Q: The target is a 14-3-3 domain-containing protein from Pentapetalae.

Target sequence: MATSSPREDNVYLAKLAEQAERYEEMVKFMETVVSAVPSSDELSVEERNLLSVAYKNVIGARRATSPSSVSTGPRSRLSCPRFAPES

Starting binder: PEEEVKEKIKKLFEIVIEILDEVQSIMEEFIKNNGGGNGSPALVEMAEKIFDRIINPAIDILLKLVREIKKAQ

Modelled complex:
């Protein structure tokens, strides 16, 4: 079994947080990834993509929990399933 | 030192999020005003592409500032 670095661990955790829709946690994991990047190195394409996803989704999540935000879906669990965000 | 750097990076992330949140708000208002309150699929797709193009330079600036923070240590 290959050992993983804290950087690799936090990339994995960020992916799990994304799947769990826990975007505040996803941002925190990506903060740790960025903090761990040595000066001689850069974020990988995957890490940049995860950071972009984290930013987009955390903003969406914060807006969805705002008292002034309006959900387009019904709140009842007995109604139709959630559809994709509206165009 | 590392904790101080980590706190600065956290604050920097929050600043970037706040700026992008304002950009998102402006774009949502634009879609609402031009799409009769519902937004067309084409307008939404265009807004997503613009937002993605703003995020990349924002990340570049963030990473440059992180390097400057680490150099100051």
């Amino acid at each position: 079994m290959a050992t993983s670095s804290p950087r690799e661990d936090n990339v994995y955790l960020a992916k799990l947080a994304e799947q769990a829709e826990r975007y505040e946690e996803m941002v925190k994991f990506m903060e740790t990834v960025v903090s761990a990047v040595p000066s001689s190195d850069e974020l990988s394409v995957e890490e940049r993509n995860l950071l972009s996803v984290a930013y987009k989704n955390v903003i969406g999540a914060r807006r969805a929990t705002s008292p002034s935000s309006v959900s387009t879906g019904p709140r009842s669990r007995l109604s139709c399933p959630r559809f994709a965000p509206e165009s | 030192p590392e904790e101080e750097v980590k706190e600065k990076i956290k604050k920097l992330f929050e600043i970037v999020i706040e700026i992008l949140d304002e950009v998102q708000s402006i774009m949502e208002e634009f879609i609402k005003n031009n799409g009769g309150g519902n937004g067309s699929p084409a307008l939404v797709e265009m807004a997503e592409k613009i937002f993605d193009r703003i995020i990349n330079p924002a990340i570049d600036i963030l990473l440059k500032l992180v390097r400057e923070i680490k150099k100051a240590q």

A: All structures and binding outcomes discussed here are computed predictions, not experimental measurements.

Q: The first trial makes F51->H and I59->L in the binder's second helix. What happens?

A: The modelled interface deteriorates sharply, so the starting design remains the parent, the best so far and the basis for new edits. There, binder F51 rests against target K56, and binder I59 against target R48, L51, S52 and Y55. The variant cannot be placed reliably, leaving its contacts unknown.

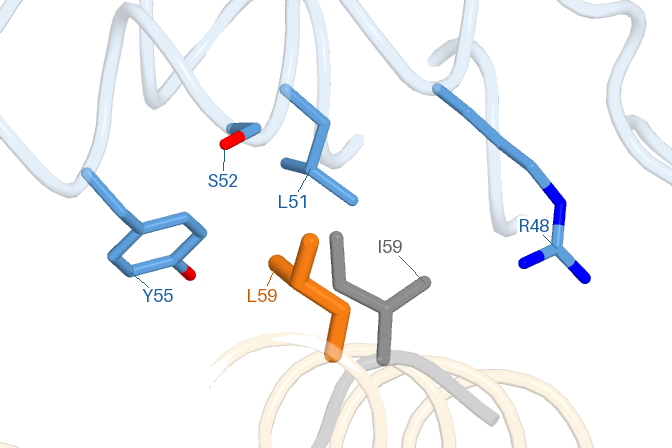
Binder I59->L, with the old side chain in gray, the new in orange, and target R48, L51, S52 and Y55 in blue. Only one of the repeated predictions is pictured each time, with dashes for its possible hydrogen bonds; the text follows the consensus of the predictions, so the two can differ.

Q: What about I17->M in the first helix, with I59->V?

A: Predicted affinity rises, and this becomes the parent. Binder M17 keeps isoleucine's contacts with target Y55 and V58 and also reaches target V27, I59 and R62, plausibly because methionine is longer and more flexible. The smaller binder V59 gives up target Y55 but retains R48, L51 and S52. Elsewhere, binder F13 trades packing against target Y55 for a backbone hydrogen bond, and binder R67 gains a salt bridge to target E42. The credit belongs to the edits as a pair.

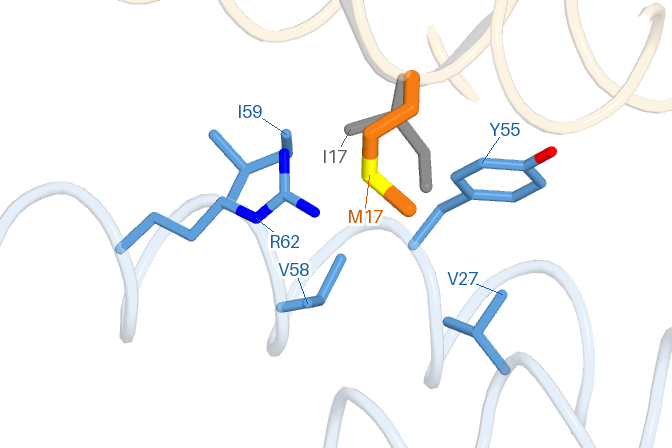
Binder I17->M among target V27, Y55, V58, I59 and R62.

Q: How do L20->I in the first helix and D60->Y in the second fare?

A: They rank far worse. Binder I20 touches target Y55 and I59 as leucine does, but the uncharged Y60 loses aspartate's salt bridge to target R48 and finds no lasting partner. The binder shifts, and first-helix contacts with target M30, E31 and S35 drop away. The lost bridge is a likely cause, though isoleucine's different branching may contribute.

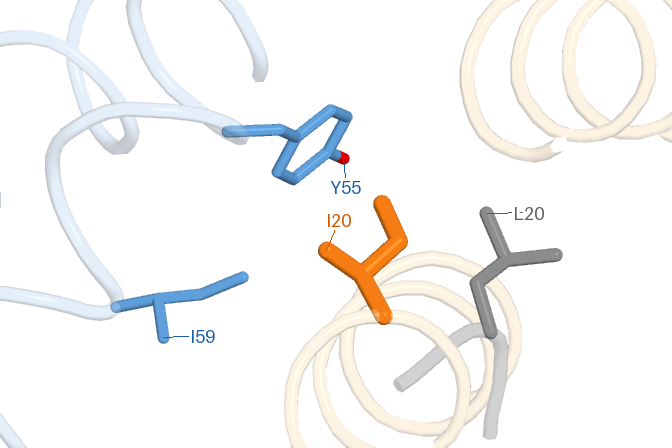
Binder L20->I beside target Y55 and I59.

Q: And D21->Q in the first helix with K70->H near the binder's end?

A: These are expected to hurt badly. In the parent, D21 pairs with target R63, while K70 hydrogen-bonds to the backbone of target V34, S35 and V37. Glutamine lacks the charge and histidine the reach, which may explain the result, but the variant has no dependable pose to inspect.

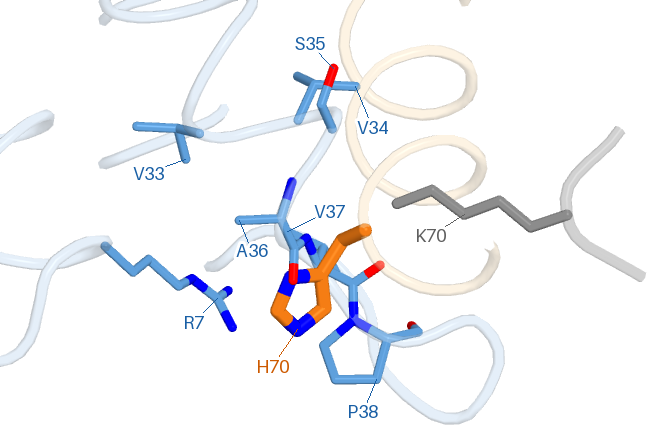
Binder K70->H overlaid on the parent's pose, near target V34, S35 and V37.

Q: What comes of K10->M and R67->K, one in each helix?

A: Predicted affinity falls steeply. Binder M10 still lies against target E31, although without lysine's complementary charge. Binder K67 only grazes target S39, D41 and E42, losing arginine's salt bridge to E42. Keeping a charge does not guarantee keeping a bridge, perhaps because lysine is shorter.

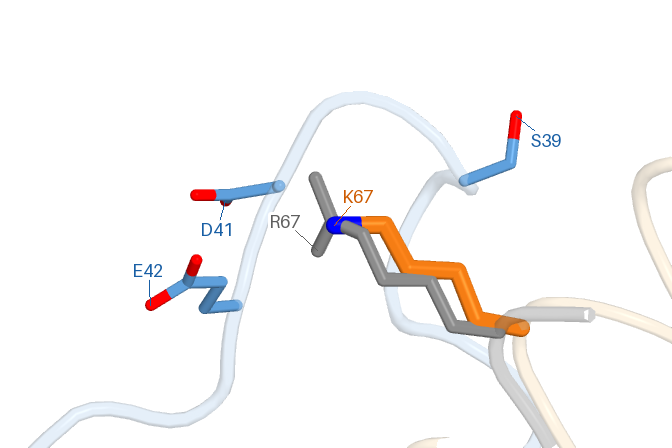
Binder R67->K near target S39, D41 and E42.

Q: Suppose the binder takes F13->N in the first helix and K71->S in the second?

A: It ranks worse. Binder F13 nestles among target M30, E31, V34 and L51, a largely nonpolar patch. N13 hydrogen-bonds to target E31 and Y55 and leans on Y55, which apparently does not make up for the missing ring. Binder position 71 has no lasting target contact in either form.

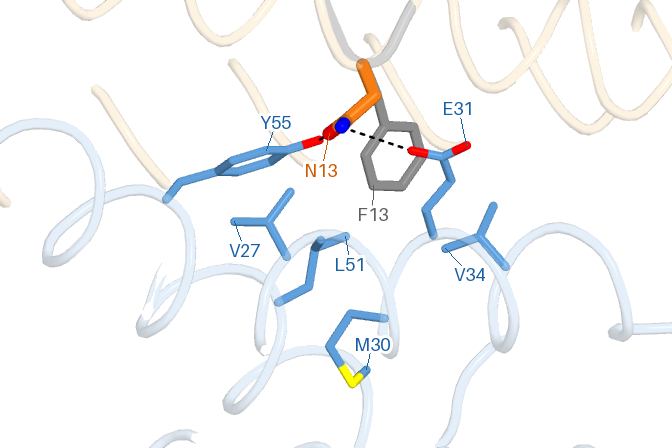
Binder F13->N with target M30, E31, V34, L51 and Y55.

Q: What do L20->M and the second-helix edit V66->S do?

A: The modelled interface deteriorates greatly. The parent's L20 sits against target Y55 and I59, and its V66 against target V34. A small polar serine would cover V34 poorly, and methionine could fit differently from leucine, but without a trustworthy pose both ideas remain inferences.

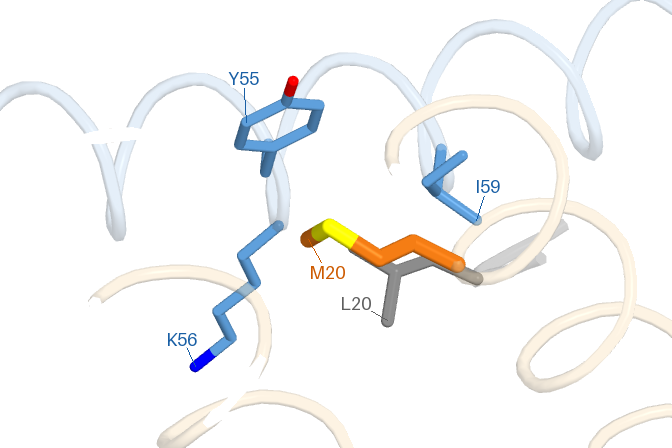
Binder L20->M overlaid on the parent's pose, with target Y55, K56 and I59.

Q: How about V5->A and M17->L, both in the first helix?

A: Predicted affinity falls, so M17 stays. Binder L17 holds target Y55, V58 and I59 but no longer reaches V27 or R62, consistent with methionine's length being useful. Binder position 5 stays clear of the target, yet nearby I9 loses target S35, so the alanine cannot be ruled out.

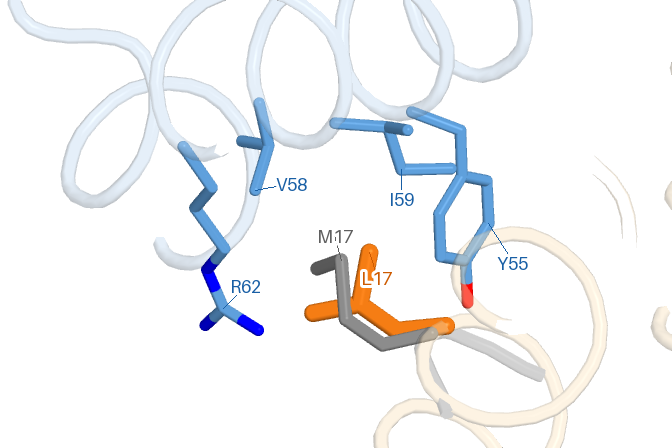
Binder M17->L, with the parent overlaid on the new pose, near target Y55, V58, I59 and R62.

Q: What is the outcome of F13->V with D60->E?

A: The pair ranks far worse, and its placement is uncertain. Valine is probably too small to fill binder F13's space between target M30, V34 and L51. Glutamate keeps the charge that binder D60 presents to target R48, but its extra length could disturb that salt bridge.

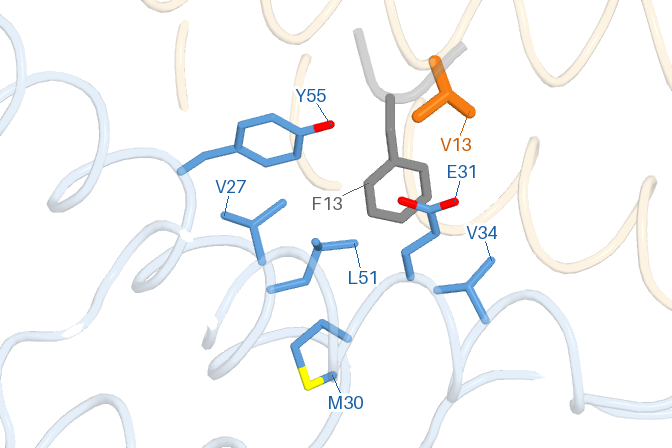
Binder F13->V overlaid on the parent's pose, among target M30, E31, V34, L51 and Y55.

Q: And K10->E with D52->I in the second helix?

A: A large fall in predicted affinity follows. The parent's K10 touches target E31, and its D52 forms a salt bridge with target K56. One edit would put an acid beside an acid, and the other removes a lysine's partner. Either could matter, though no reliable pose shows which.

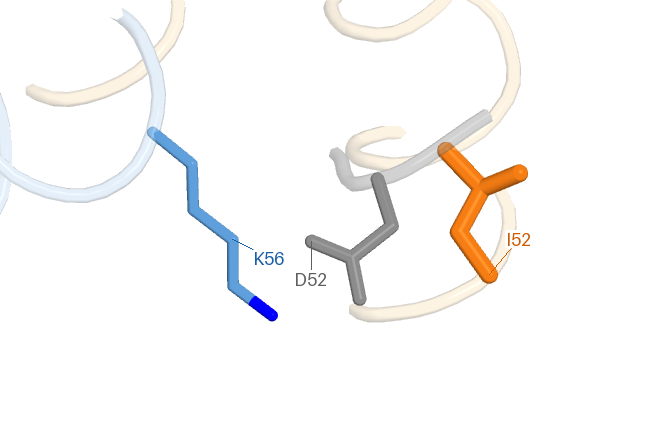
Binder D52->I overlaid on the parent's pose, beside target K56.

Q: What about E28->L in the first helix and L63->E in the second?

A: They are expected to hurt severely. Binder E28 forms a salt bridge with target R63, which leucine cannot do. Binder L63 lies against target V34 and L43, where a charged glutamate would likely be costly to shield from water. This reasoning rests on the parent, since the variant's position is unresolved.

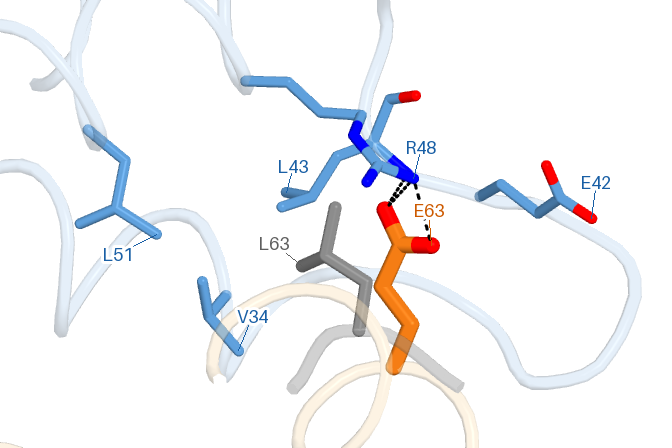
Binder L63->E with target V34, E42, L43, R48 and L51.

Q: How does the design respond to D21->E and the second-helix edit P57->I?

A: The modelled interface improves, and both edits pass into the new parent. Binder E21, longer by one carbon, moves its salt bridge from target R63 to R62 and also lies against target I59. Binder position 57 has no stable target contact before or after, but replacing proline may make the helix more regular. Nearby, binder N56 gains a hydrogen bond to target S52, and V59 now meets target Y55. Neither edit is tested alone.

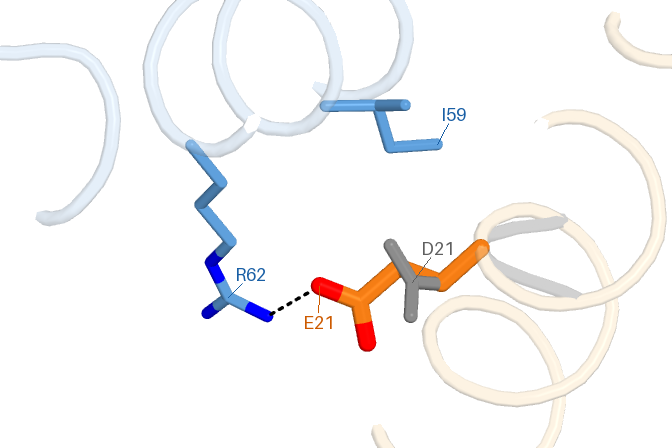
Binder D21->E, with the earlier binder overlaid on the new pose, beside target I59 and R62.

Q: What happens with the first-helix neighbours K10->R and K11->E?

A: Predicted affinity is essentially unchanged, and the parent is kept. Binder R10 preserves both the positive charge and the contact with target E31. Position 11 does not engage the target, which may be why reversing its charge is tolerated.

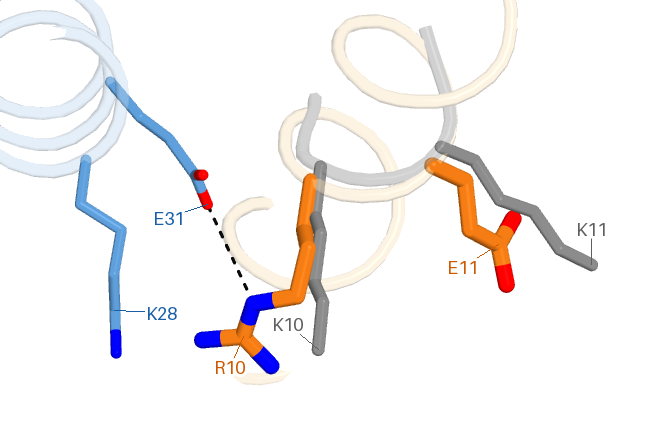
Binder K10->R and K11->E near target K28 and E31.

Q: And F13->L together with E28->K?

A: This variant ranks worse. Binder L13 keeps target E31 and the backbone hydrogen bond to Y55 but loses M30, V34 and L51, suggesting that being nonpolar is not enough here. Binder K28 still touches target F83 but gives up the salt bridge to R63. Binder M17 also loses target V27, and Q24 loses target R63.

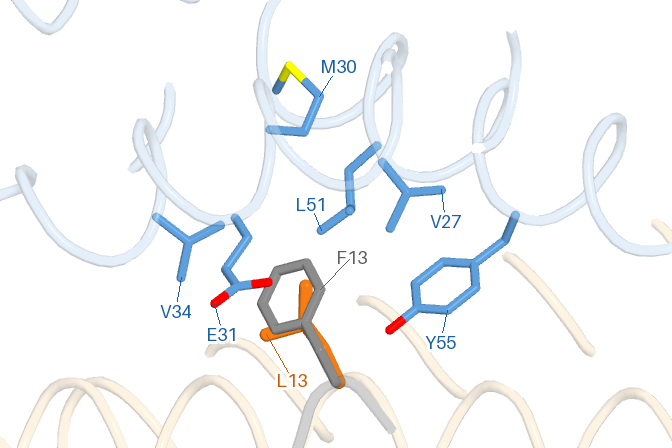
Binder F13->L among target M30, E31, V34, L51 and Y55.

Q: What follows from K10->F with E48->R in the second helix?

A: The modelled interface deteriorates. Binder F10 leaves target E31 and only brushes S35, while binder F13 slips off target M30 and L51. Binder E48 rests against target F83, whereas R48 brings a positive charge close to target K56. Both looser packing and repulsion may contribute.

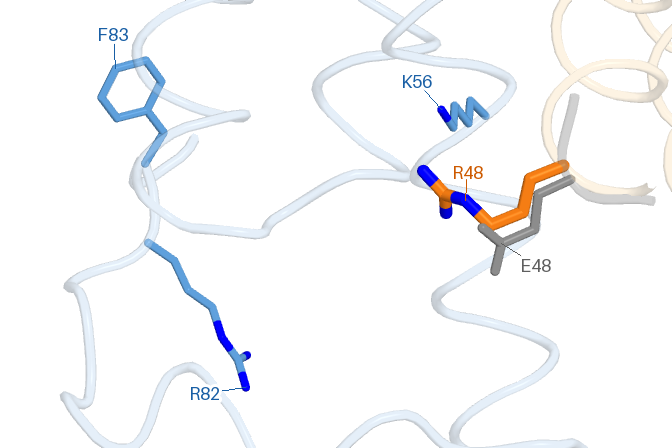
Binder E48->R near target K56, R82 and F83.

Q: How do F13->W and D52->G compare with the parent?

A: They rank far worse. Binder W13 retains phenylalanine's packing partners and adds target V27 and Y55, but G52 loses the salt bridge to target K56. The binder shifts, and its V59 parts from target S52. Glycine may loosen the helix, or the bulky tryptophan may displace the binder. Wider contact at one position need not improve the whole.

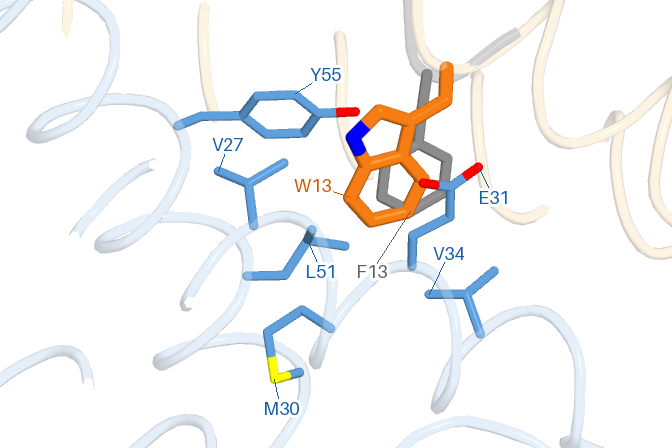
Binder F13->W with target V27, M30, E31, V34, L51 and Y55.

Q: What about K6->R in the first helix and G37->R in the binder's loop?

A: The ranking stays about level, so neither is kept. Binder K6 only skims target S35, R6 has no lasting contact, and position 37 has none in either form. There seems to be little at the interface for these edits to alter.

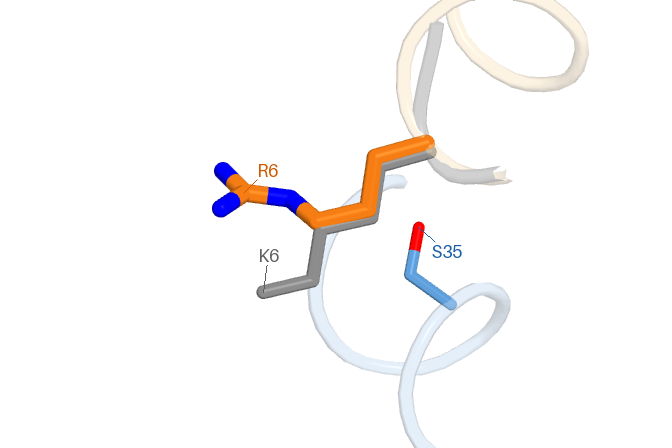
Binder K6->R near target S35.

Q: Which design ranks best overall?

A: The one carrying I17->M, D21->E, P57->I and I59->V. It ranks far better than the start, and its interface is predicted with confidence.

Final binder: PEEEVKEKIKKLFEIVMEILEEVQSIMEEFIKNNGGGNGSPALVEMAEKIFDRIINIAVDILLKLVREIKKAQ

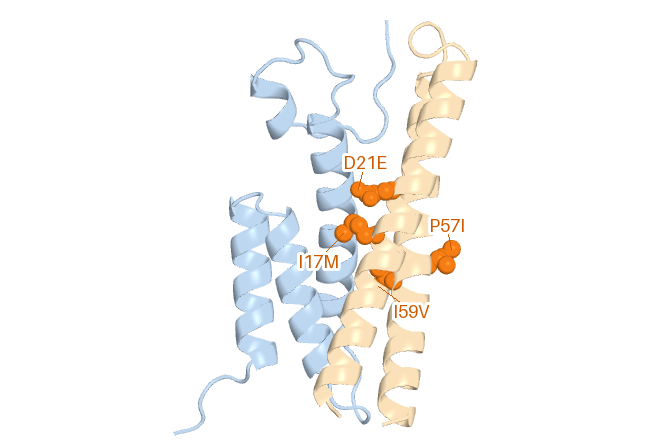
The whole final complex, with the target pale blue, the binder pale orange and side chains that differ from the start as orange spheres.

Q: What does this target want from a binder?

A: The predictions favor a closely fitted nonpolar core, although paired edits make each position's role an inference. On the first helix, that means phenylalanine at 13 against target M30, V34 and L51, a long flexible methionine at 17, and leucine at 20 against target Y55 and I59. On the second, a compact valine at 59 meets target L51, S52 and Y55, while L63 and V66 cover target V34. In the final model, binder M27, I31, V44 and F51 also gather around target F83, though no trial isolates that patch.

Around the core, the predictions favor complementary charges with suitable reach. Binder acids at 21, 28, 52 and 60 face target R62, R63, K56 and R48, respectively. Binder R67 pairs with target E42, K70 hydrogen-bonds to the target backbone around S35, and either lysine or arginine at 10 suits target E31.

They disfavor shrinking binder F13, putting polar or charged side chains against target V34, removing salt-bridge partners and bringing like charges together. Proline or glycine within the second helix may also be best avoided.